Antibody Fv mutations against anthranilate phosphoribosyltransferase

The target was anthranilate phosphoribosyltransferase from an unclassified Brevundimonas.

Target sequence: MTDQDAQSNEPATDLSVLDRVLTAFTTAVESEEGLADTAQRLVDTLITKKDLSEAAISQALFGGDPA

Starting Fv, numbered sequentially along each chain: VH: QVQLVQSGAEVKKPGSSVKVSCKASGGTFNDGPVSWVRQAPGQGLEWMGWIIPSDDLANYAQKFQGRVIITADESSNTAYMELNSLKSEDTAVYYCAKNDDEDPDSLASLLNNGFQIWGQGTMVTVSS VL: DIVLTQTPLSLPVSLGDQASISCRSSQSLLDSNGNSYLHWYLQKPGQSPKLLIYKASNRASGVPDRFSGSGSGTDFTLKISRVEAEDLGVYFCSQSRPSIRYTFGAGTKLELK

Folding the sequences together gives this model.
Amino acid sequence: MTDQDAQSNEPATDLSVLDRVLTAFTTAVESEEGLADTAQRLVDTLITKKDLSEAAISQALFGGDPA
Amino acid sequence: QVQLVQSGAEVKKPGSSVKVSCKASGGTFNDGPVSWVRQAPGQGLEWMGWIIPSDDLANYAQKFQGRVIITADESSNTAYMELNSLKSEDTAVYYCAKNDDEDPDSLASLLNNGFQIWGQGTMVTVSS
Amino acid sequence: DIVLTQTPLSLPVSLGDQASISCRSSQSLLDSNGNSYLHWYLQKPGQSPKLLIYKASNRASGVPDRFSGSGSGTDFTLKISRVEAEDLGVYFCSQSRPSIRYTFGAGTKLELK
């Protein structure tokens, strides 16, 4: 959707498809037993920093120190 | 600013279910999350879960996983919290709450800001 | 889950006193952009909680400037420069670090001595 008027008329409700997909993904990871810390790192990488690089994703998935 | 108006107090027996409603008035949920928080008498606040109504996406606190169902009806601007298999320990005031960021950069900003708007609370009493 | 520890749990004051309440988080609440996702609420008897401070130090709309928040990462403080009668009640910290789950501290009751 590229209509400027449609997007400008919904300032608080028109979040990107990528943002919604990443939110659904990280929510699903967080709901799995033992993956809460991984989900938190994924949120920080993918959503907060908006870093989709392979290195950053690998660090979020595997860079946590197992207890 | 939107107001959150909740359904009235309920008295329930152990083993039953309760469904509390939360209606947005004077606006909409703005595609942002709506959270449910409860407070037992004389106790602190306990987050139960949230829903993003436009995506029908919910997340639950681990303690309530499997007993709580949070839903929303976008057409009526109403969110619902259903708690199953009620016990006396579930006696509490149940609140709905949301952040009201008029122009969020992302769902993360809505999920991770404080709750600016609270419903008036719904007392649920579970007793034999 | 991230545990928030508030101290003290009860804070007796006289009107006009300065009050200080601490919240310590079991994990850092700091994100990559420098925000700390720690919030403060006041709940007066018989009322819903009211947001006072969001993201450690930002006063919510309509909150008097005698309330201030400080801290970053794991250690946070709420200060009230001159306590008034309407400030009495229970203060909660809460966290929403970008993890999708929220937790609350146990509360600090601000009450008259």

All structures and outcomes here were computed predictions, not assay measurements.

Trial 1 changed heavy-chain L to I at position 107 (CDR-H3) and light-chain P to I at position 98 (CDR-L3), and predicted binding was essentially unchanged. I107 kept a backbone hydrogen bond to target D19 but lost leucine's packing against L15 and T23. Light-chain residue 98 traded target V43 for E30 and Q40. Gains and losses may have cancelled, and the starting Fv remained the working design.

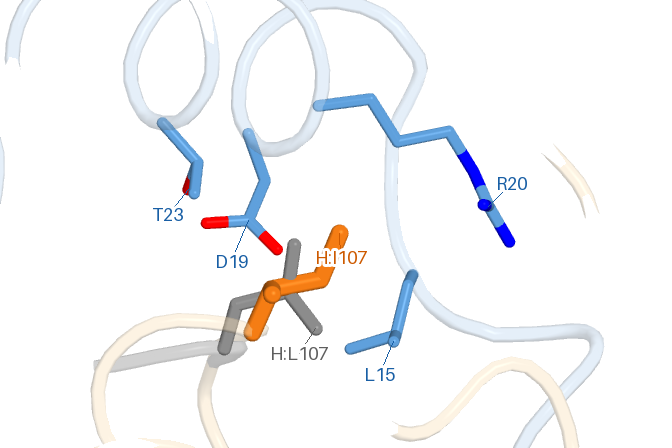
Heavy-chain L to I at position 107, old side chain gray and new orange, with target L15, D19, R20 and T23 in blue. Here and below, any dashes link polar atoms that lie close in one sampled model; only those that persist from model to model count as bonds in the text.

Trial 2 made three heavy-chain mutations: S to K at position 54 and N to T at position 59 (CDR-H2), and L to Y at position 107. Computed binding went down. S54 and N59 had hydrogen-bonded to target R20 and E30, respectively. The variant could not be placed reliably, so repulsion between lysine and target R20, or crowding by tyrosine, remained conjecture.

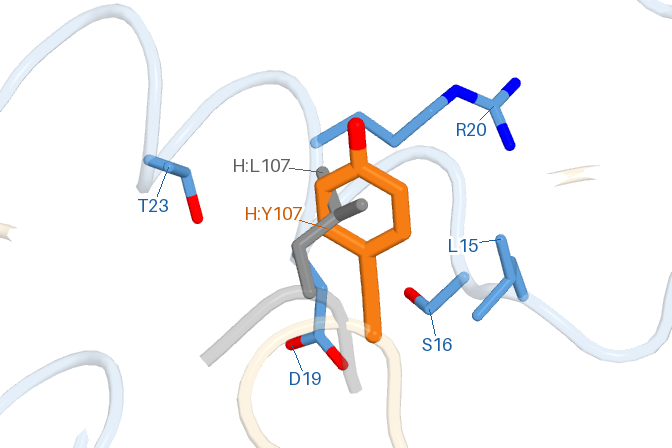
Heavy-chain L to Y at position 107, with target L15, D19, R20 and T23.

Trial 3, heavy-chain L to P at position 110 (CDR-H3) with light-chain S to G at position 99 (CDR-L3), ranked lower. L110 had only grazed target L15, while S99 had rested against target Q40. No dependable complex emerged, but proline restricts a backbone and glycine loosens it, so either could have disturbed its loop.

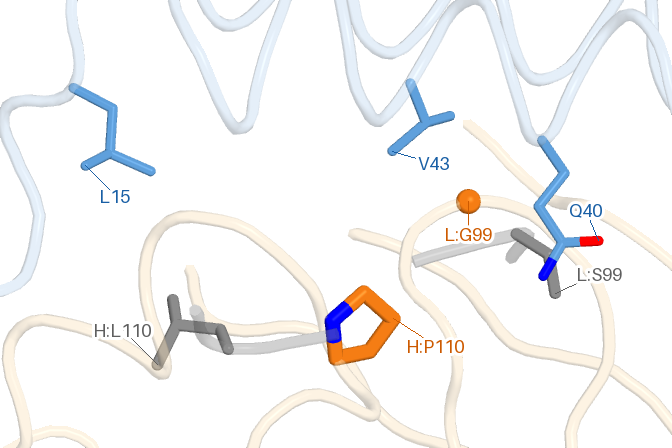
Heavy-chain L to P at position 110 and light-chain S to G at position 99, with target L15, Q40 and V43.

Trial 4 changed heavy-chain D to Y at position 31 (CDR-H1) and L to S at position 57 (CDR-H2), and was predicted to be deleterious. D31 had formed a salt bridge with target R20, and L57 had covered target T23, A24 and T27. Losing charge or nonpolar surface may have mattered, though the new geometry was uncertain.

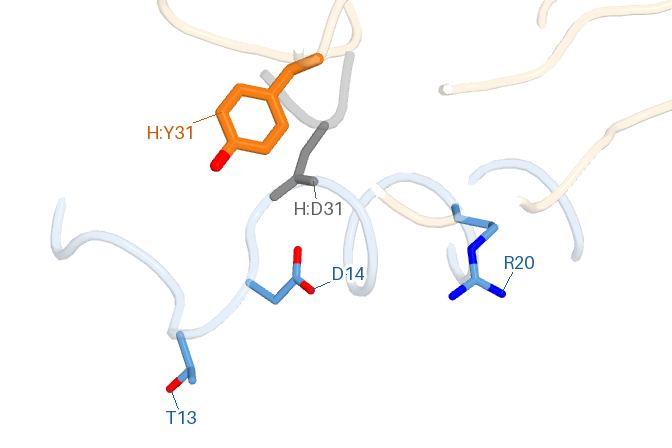
Heavy-chain D to Y at position 31, with target T13, D14 and R20.

In trial 5, heavy-chain L to F at position 57 and L to S at position 110 reduced predicted binding. No trustworthy placement was available to explain this. Phenylalanine may have been too bulky beside target A24, or L110 may have supported its own loop.

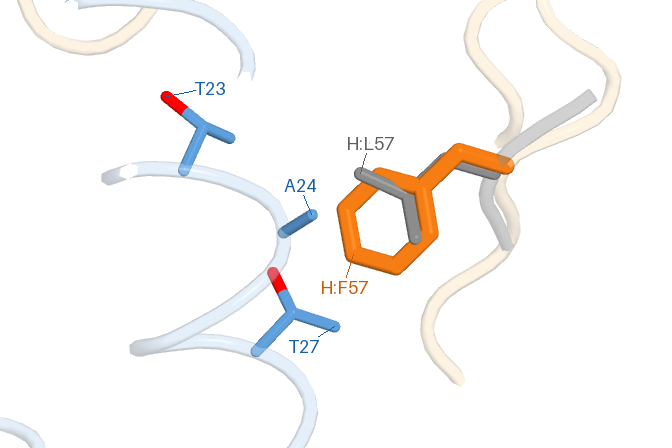
Heavy-chain L to F at position 57, with target T23, A24 and T27.

Trial 6 changed light-chain P to L at position 98 and I to T at position 100, and predicted binding improved. L98 lay against target E30 and Q40 instead of V43. T100 kept isoleucine's packing against target T27 and E30 and added backbone and side-chain hydrogen bonds to E30. Light-chain S99 and R101 also gained hydrogen bonds to that glutamate, while heavy-chain N59 lost its own. A hydroxyl plausibly suited this acidic site, though neither mutation was tested alone. Both entered the working design.

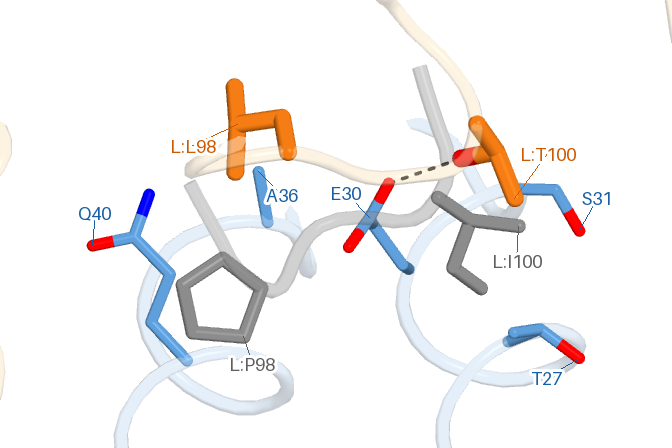
Light-chain P to L at position 98 and I to T at position 100, with target T27, E30 and Q40.

Trial 7 paired heavy-chain D to E at position 55 (CDR-H2) with S to Y at position 106 (CDR-H3), and ranked lower than the working design. E55 preserved the salt bridge to target R20. Y106 reached target I47, T48 and K50, where serine had made little contact, but the Fv shifted and heavy-chain S54 lost its hydrogen bond to R20. Accommodating the ring may have cost more than it gained.

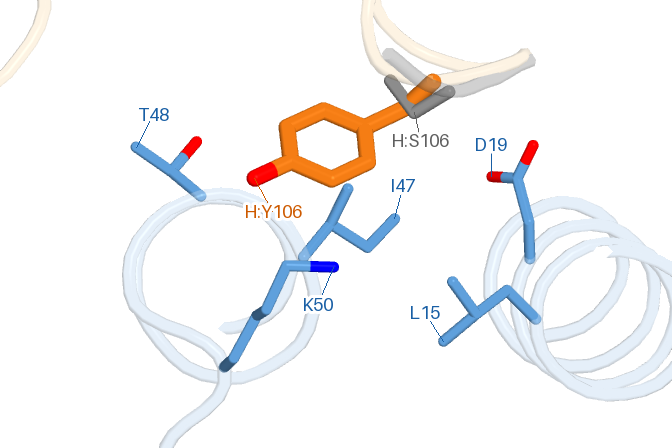
Heavy-chain S to Y at position 106, with target I47, T48 and K50.

Trial 8, heavy-chain S to Q at position 54 with light-chain R to S at position 97 (CDR-L3), was expected to reduce affinity. Q54 touched target R20 without serine's hydrogen bond. The short, uncharged S97 lost arginine's contact with target Q40 and salt bridge to D44. The Fv moved and CDR-L3 gave up some contacts with target E30, which probably contributed.

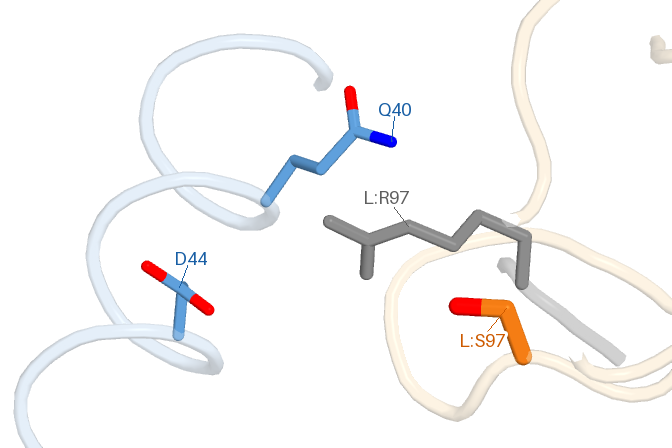
Light-chain R to S at position 97, with target Q40 and D44.

Trial 9 changed heavy-chain I to P at position 52 (CDR-H2) and L to F at position 111 (CDR-H3). Computed binding fell. P52 lost a marginal contact with target R20, while F111 settled against target T23, which leucine had only brushed. Heavy-chain L57 and L107 came away from target A24 and L15, respectively, suggesting that neighboring packing was disturbed.

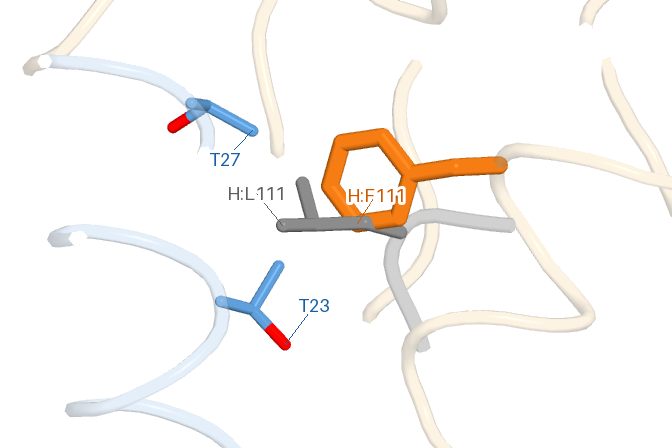
Heavy-chain L to F at position 111, with target T23 and T27.

In trial 10, heavy-chain L to D at position 107 and A to P at position 108 greatly reduced predicted binding. L107 had nestled among target L15, R20 and T23. The variant had no reliable placement, but a carboxylate would presumably fit poorly beside target L15 and acidic D19, and proline could have distorted the loop.

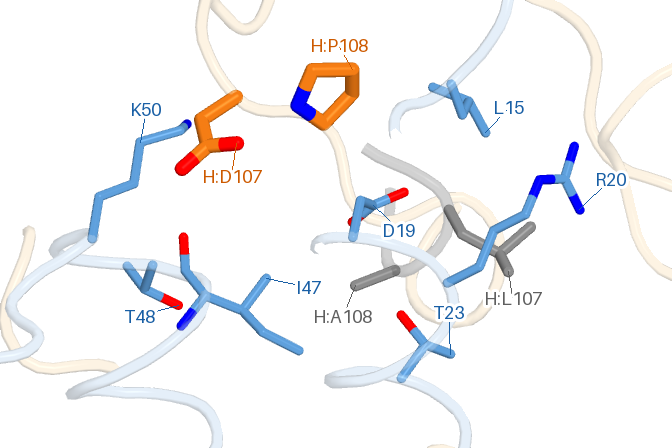
Heavy-chain L to D at position 107 and A to P at position 108, with target L15, D19, T23 and I47.

Trial 11 changed light-chain S to Y at position 32 (CDR-L1) and R to T at position 97, and ranked far lower. Residue 32 exchanged target D44 for K50, and both new residues made backbone hydrogen bonds to target T48. The salt bridge to D44 disappeared, the Fv shifted, and heavy-chain W50 moved from target T27 to T23. As in trial 8, removing arginine may have released an anchor.

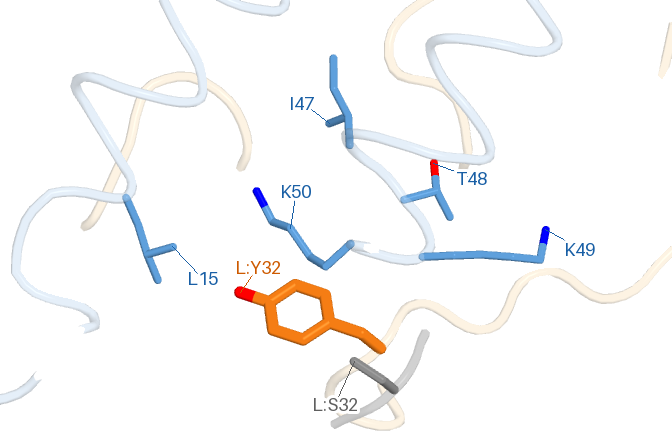
Light-chain S to Y at position 32, with target T48, K49 and K50.

Trial 12 combined heavy-chain D to E at position 55 and L to T at position 107 with light-chain L to V at position 98. Computed binding dropped sharply. The new contacts could not be established, but the shorter, beta-branched T107 and V98 may have failed to replace the leucines' packing around target T23 and Q40.

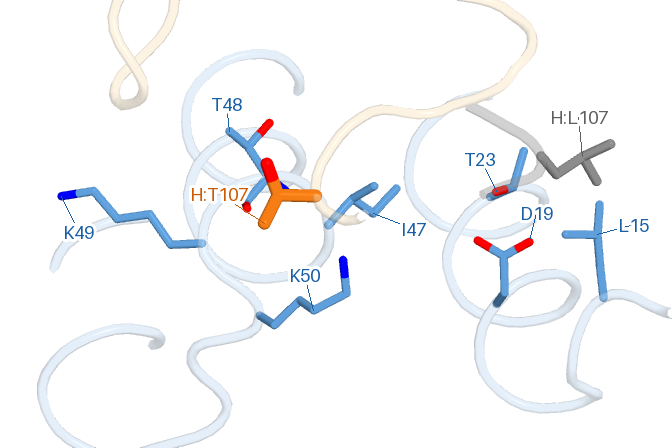
Heavy-chain L to T at position 107, with target L15, D19 and T23.

Trial 13 made three heavy-chain mutations in CDR-H3: E to K at position 102, A to I at position 108 and Q to D at position 116. Together they were predicted to be beneficial. Alanine had scarcely reached target T23 and I47, whereas I108 packed against both and V43. Neither K102 nor D116 contacted the target consistently, so better nonpolar filling was a likely but unisolated explanation. All three joined the working design.

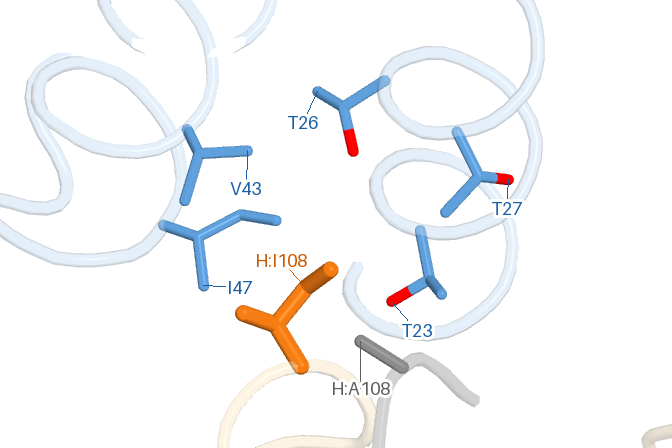
Heavy-chain A to I at position 108, with target T23, V43 and I47.

Trial 14 changed heavy-chain T to V at position 28 and N to I at position 30 (CDR-H1), plus D to G at position 55, and was predicted to be neutral. Positions 28 and 30 had no lasting target contact before or after. G55 lost the salt bridge to target R20, while heavy-chain N59 gained a hydrogen bond to target S31. The bridge was apparently dispensable or compensated for. The mutations were not kept.

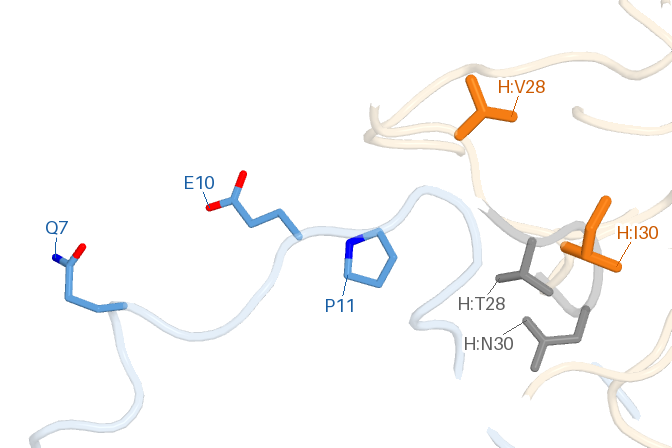
Heavy-chain T to V at position 28 and N to I at position 30, with target Q7, E10 and P11.

Trial 15, heavy-chain S to L at position 106 with light-chain L to W at position 98, lowered computed binding. L106 engaged target I47, and W98 added target A36 to its contacts, but heavy-chain I108 lost target T23. Extra bulk at either site may have displaced useful packing.

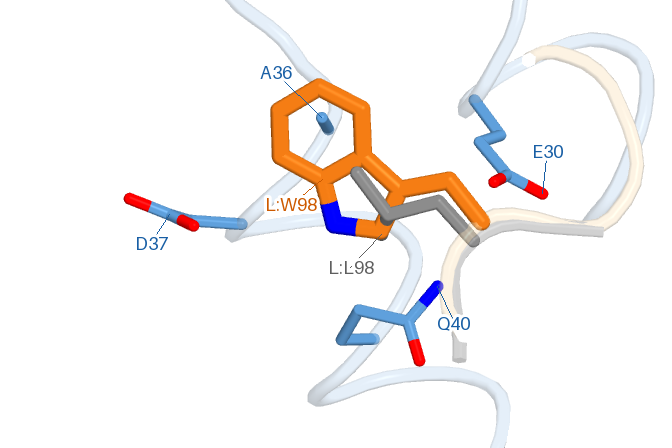
Light-chain L to W at position 98, with target E30, A36 and Q40.

Trial 16 changed light-chain L to F at position 98 and S to V at position 99, and was expected to enhance affinity. F98 rested on target A36 instead of E30 and Q40, and V99 kept the backbone hydrogen bond to E30. Light-chain R97 gained a backbone hydrogen bond to target Q40, and T100 reached target S31, suggesting a better-seated loop. Both mutations were kept.

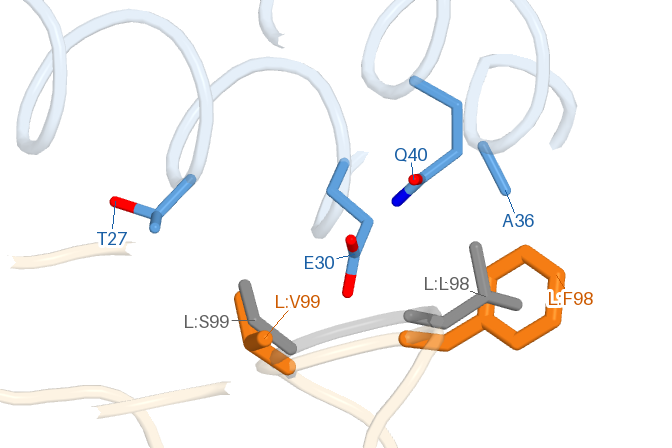
Light-chain L to F at position 98 and S to V at position 99, with target E30, A36 and Q40.

That design was the best overall and ranked far higher than the start, with moderate confidence in its predicted interface. It carried heavy-chain K102, I108 and D116 and light-chain F98, V99 and T100.

Final sequence: VH: QVQLVQSGAEVKKPGSSVKVSCKASGGTFNDGPVSWVRQAPGQGLEWMGWIIPSDDLANYAQKFQGRVIITADESSNTAYMELNSLKSEDTAVYYCAKNDDKDPDSLISLLNNGFDIWGQGTMVTVSS VL: DIVLTQTPLSLPVSLGDQASISCRSSQSLLDSNGNSYLHWYLQKPGQSPKLLIYKASNRASGVPDRFSGSGSGTDFTLKISRVEAEDLGVYFCSQSRFVTRYTFGAGTKLELK

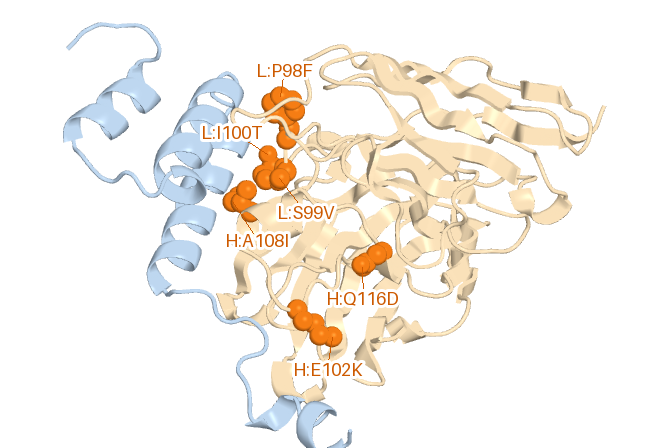
The final complex, target pale blue and Fv pale orange, with side chains that differ from the start as orange spheres.

The predictions favored an interface carried mainly by the CDR3 loops, although no mutation was tested singly. In the heavy chain they favored aliphatic side chains: L107 against target L15, R20 and T23, and I108 against target T23 and V43, supported by W50 and L57 on target T27 and A24. In the light chain they favored a long, basic R97 near target Q40 and D44, a nonpolar F98 on target A36, and hydrogen bonding from positions 99 to 101 to target E30, including threonine's hydroxyl at 100. They disfavored combinations that removed light-chain R97, enlarged heavy-chain S106, put Y, D or T at heavy-chain position 107, replaced heavy-chain L57 or L110, or introduced proline into the heavy-chain loops.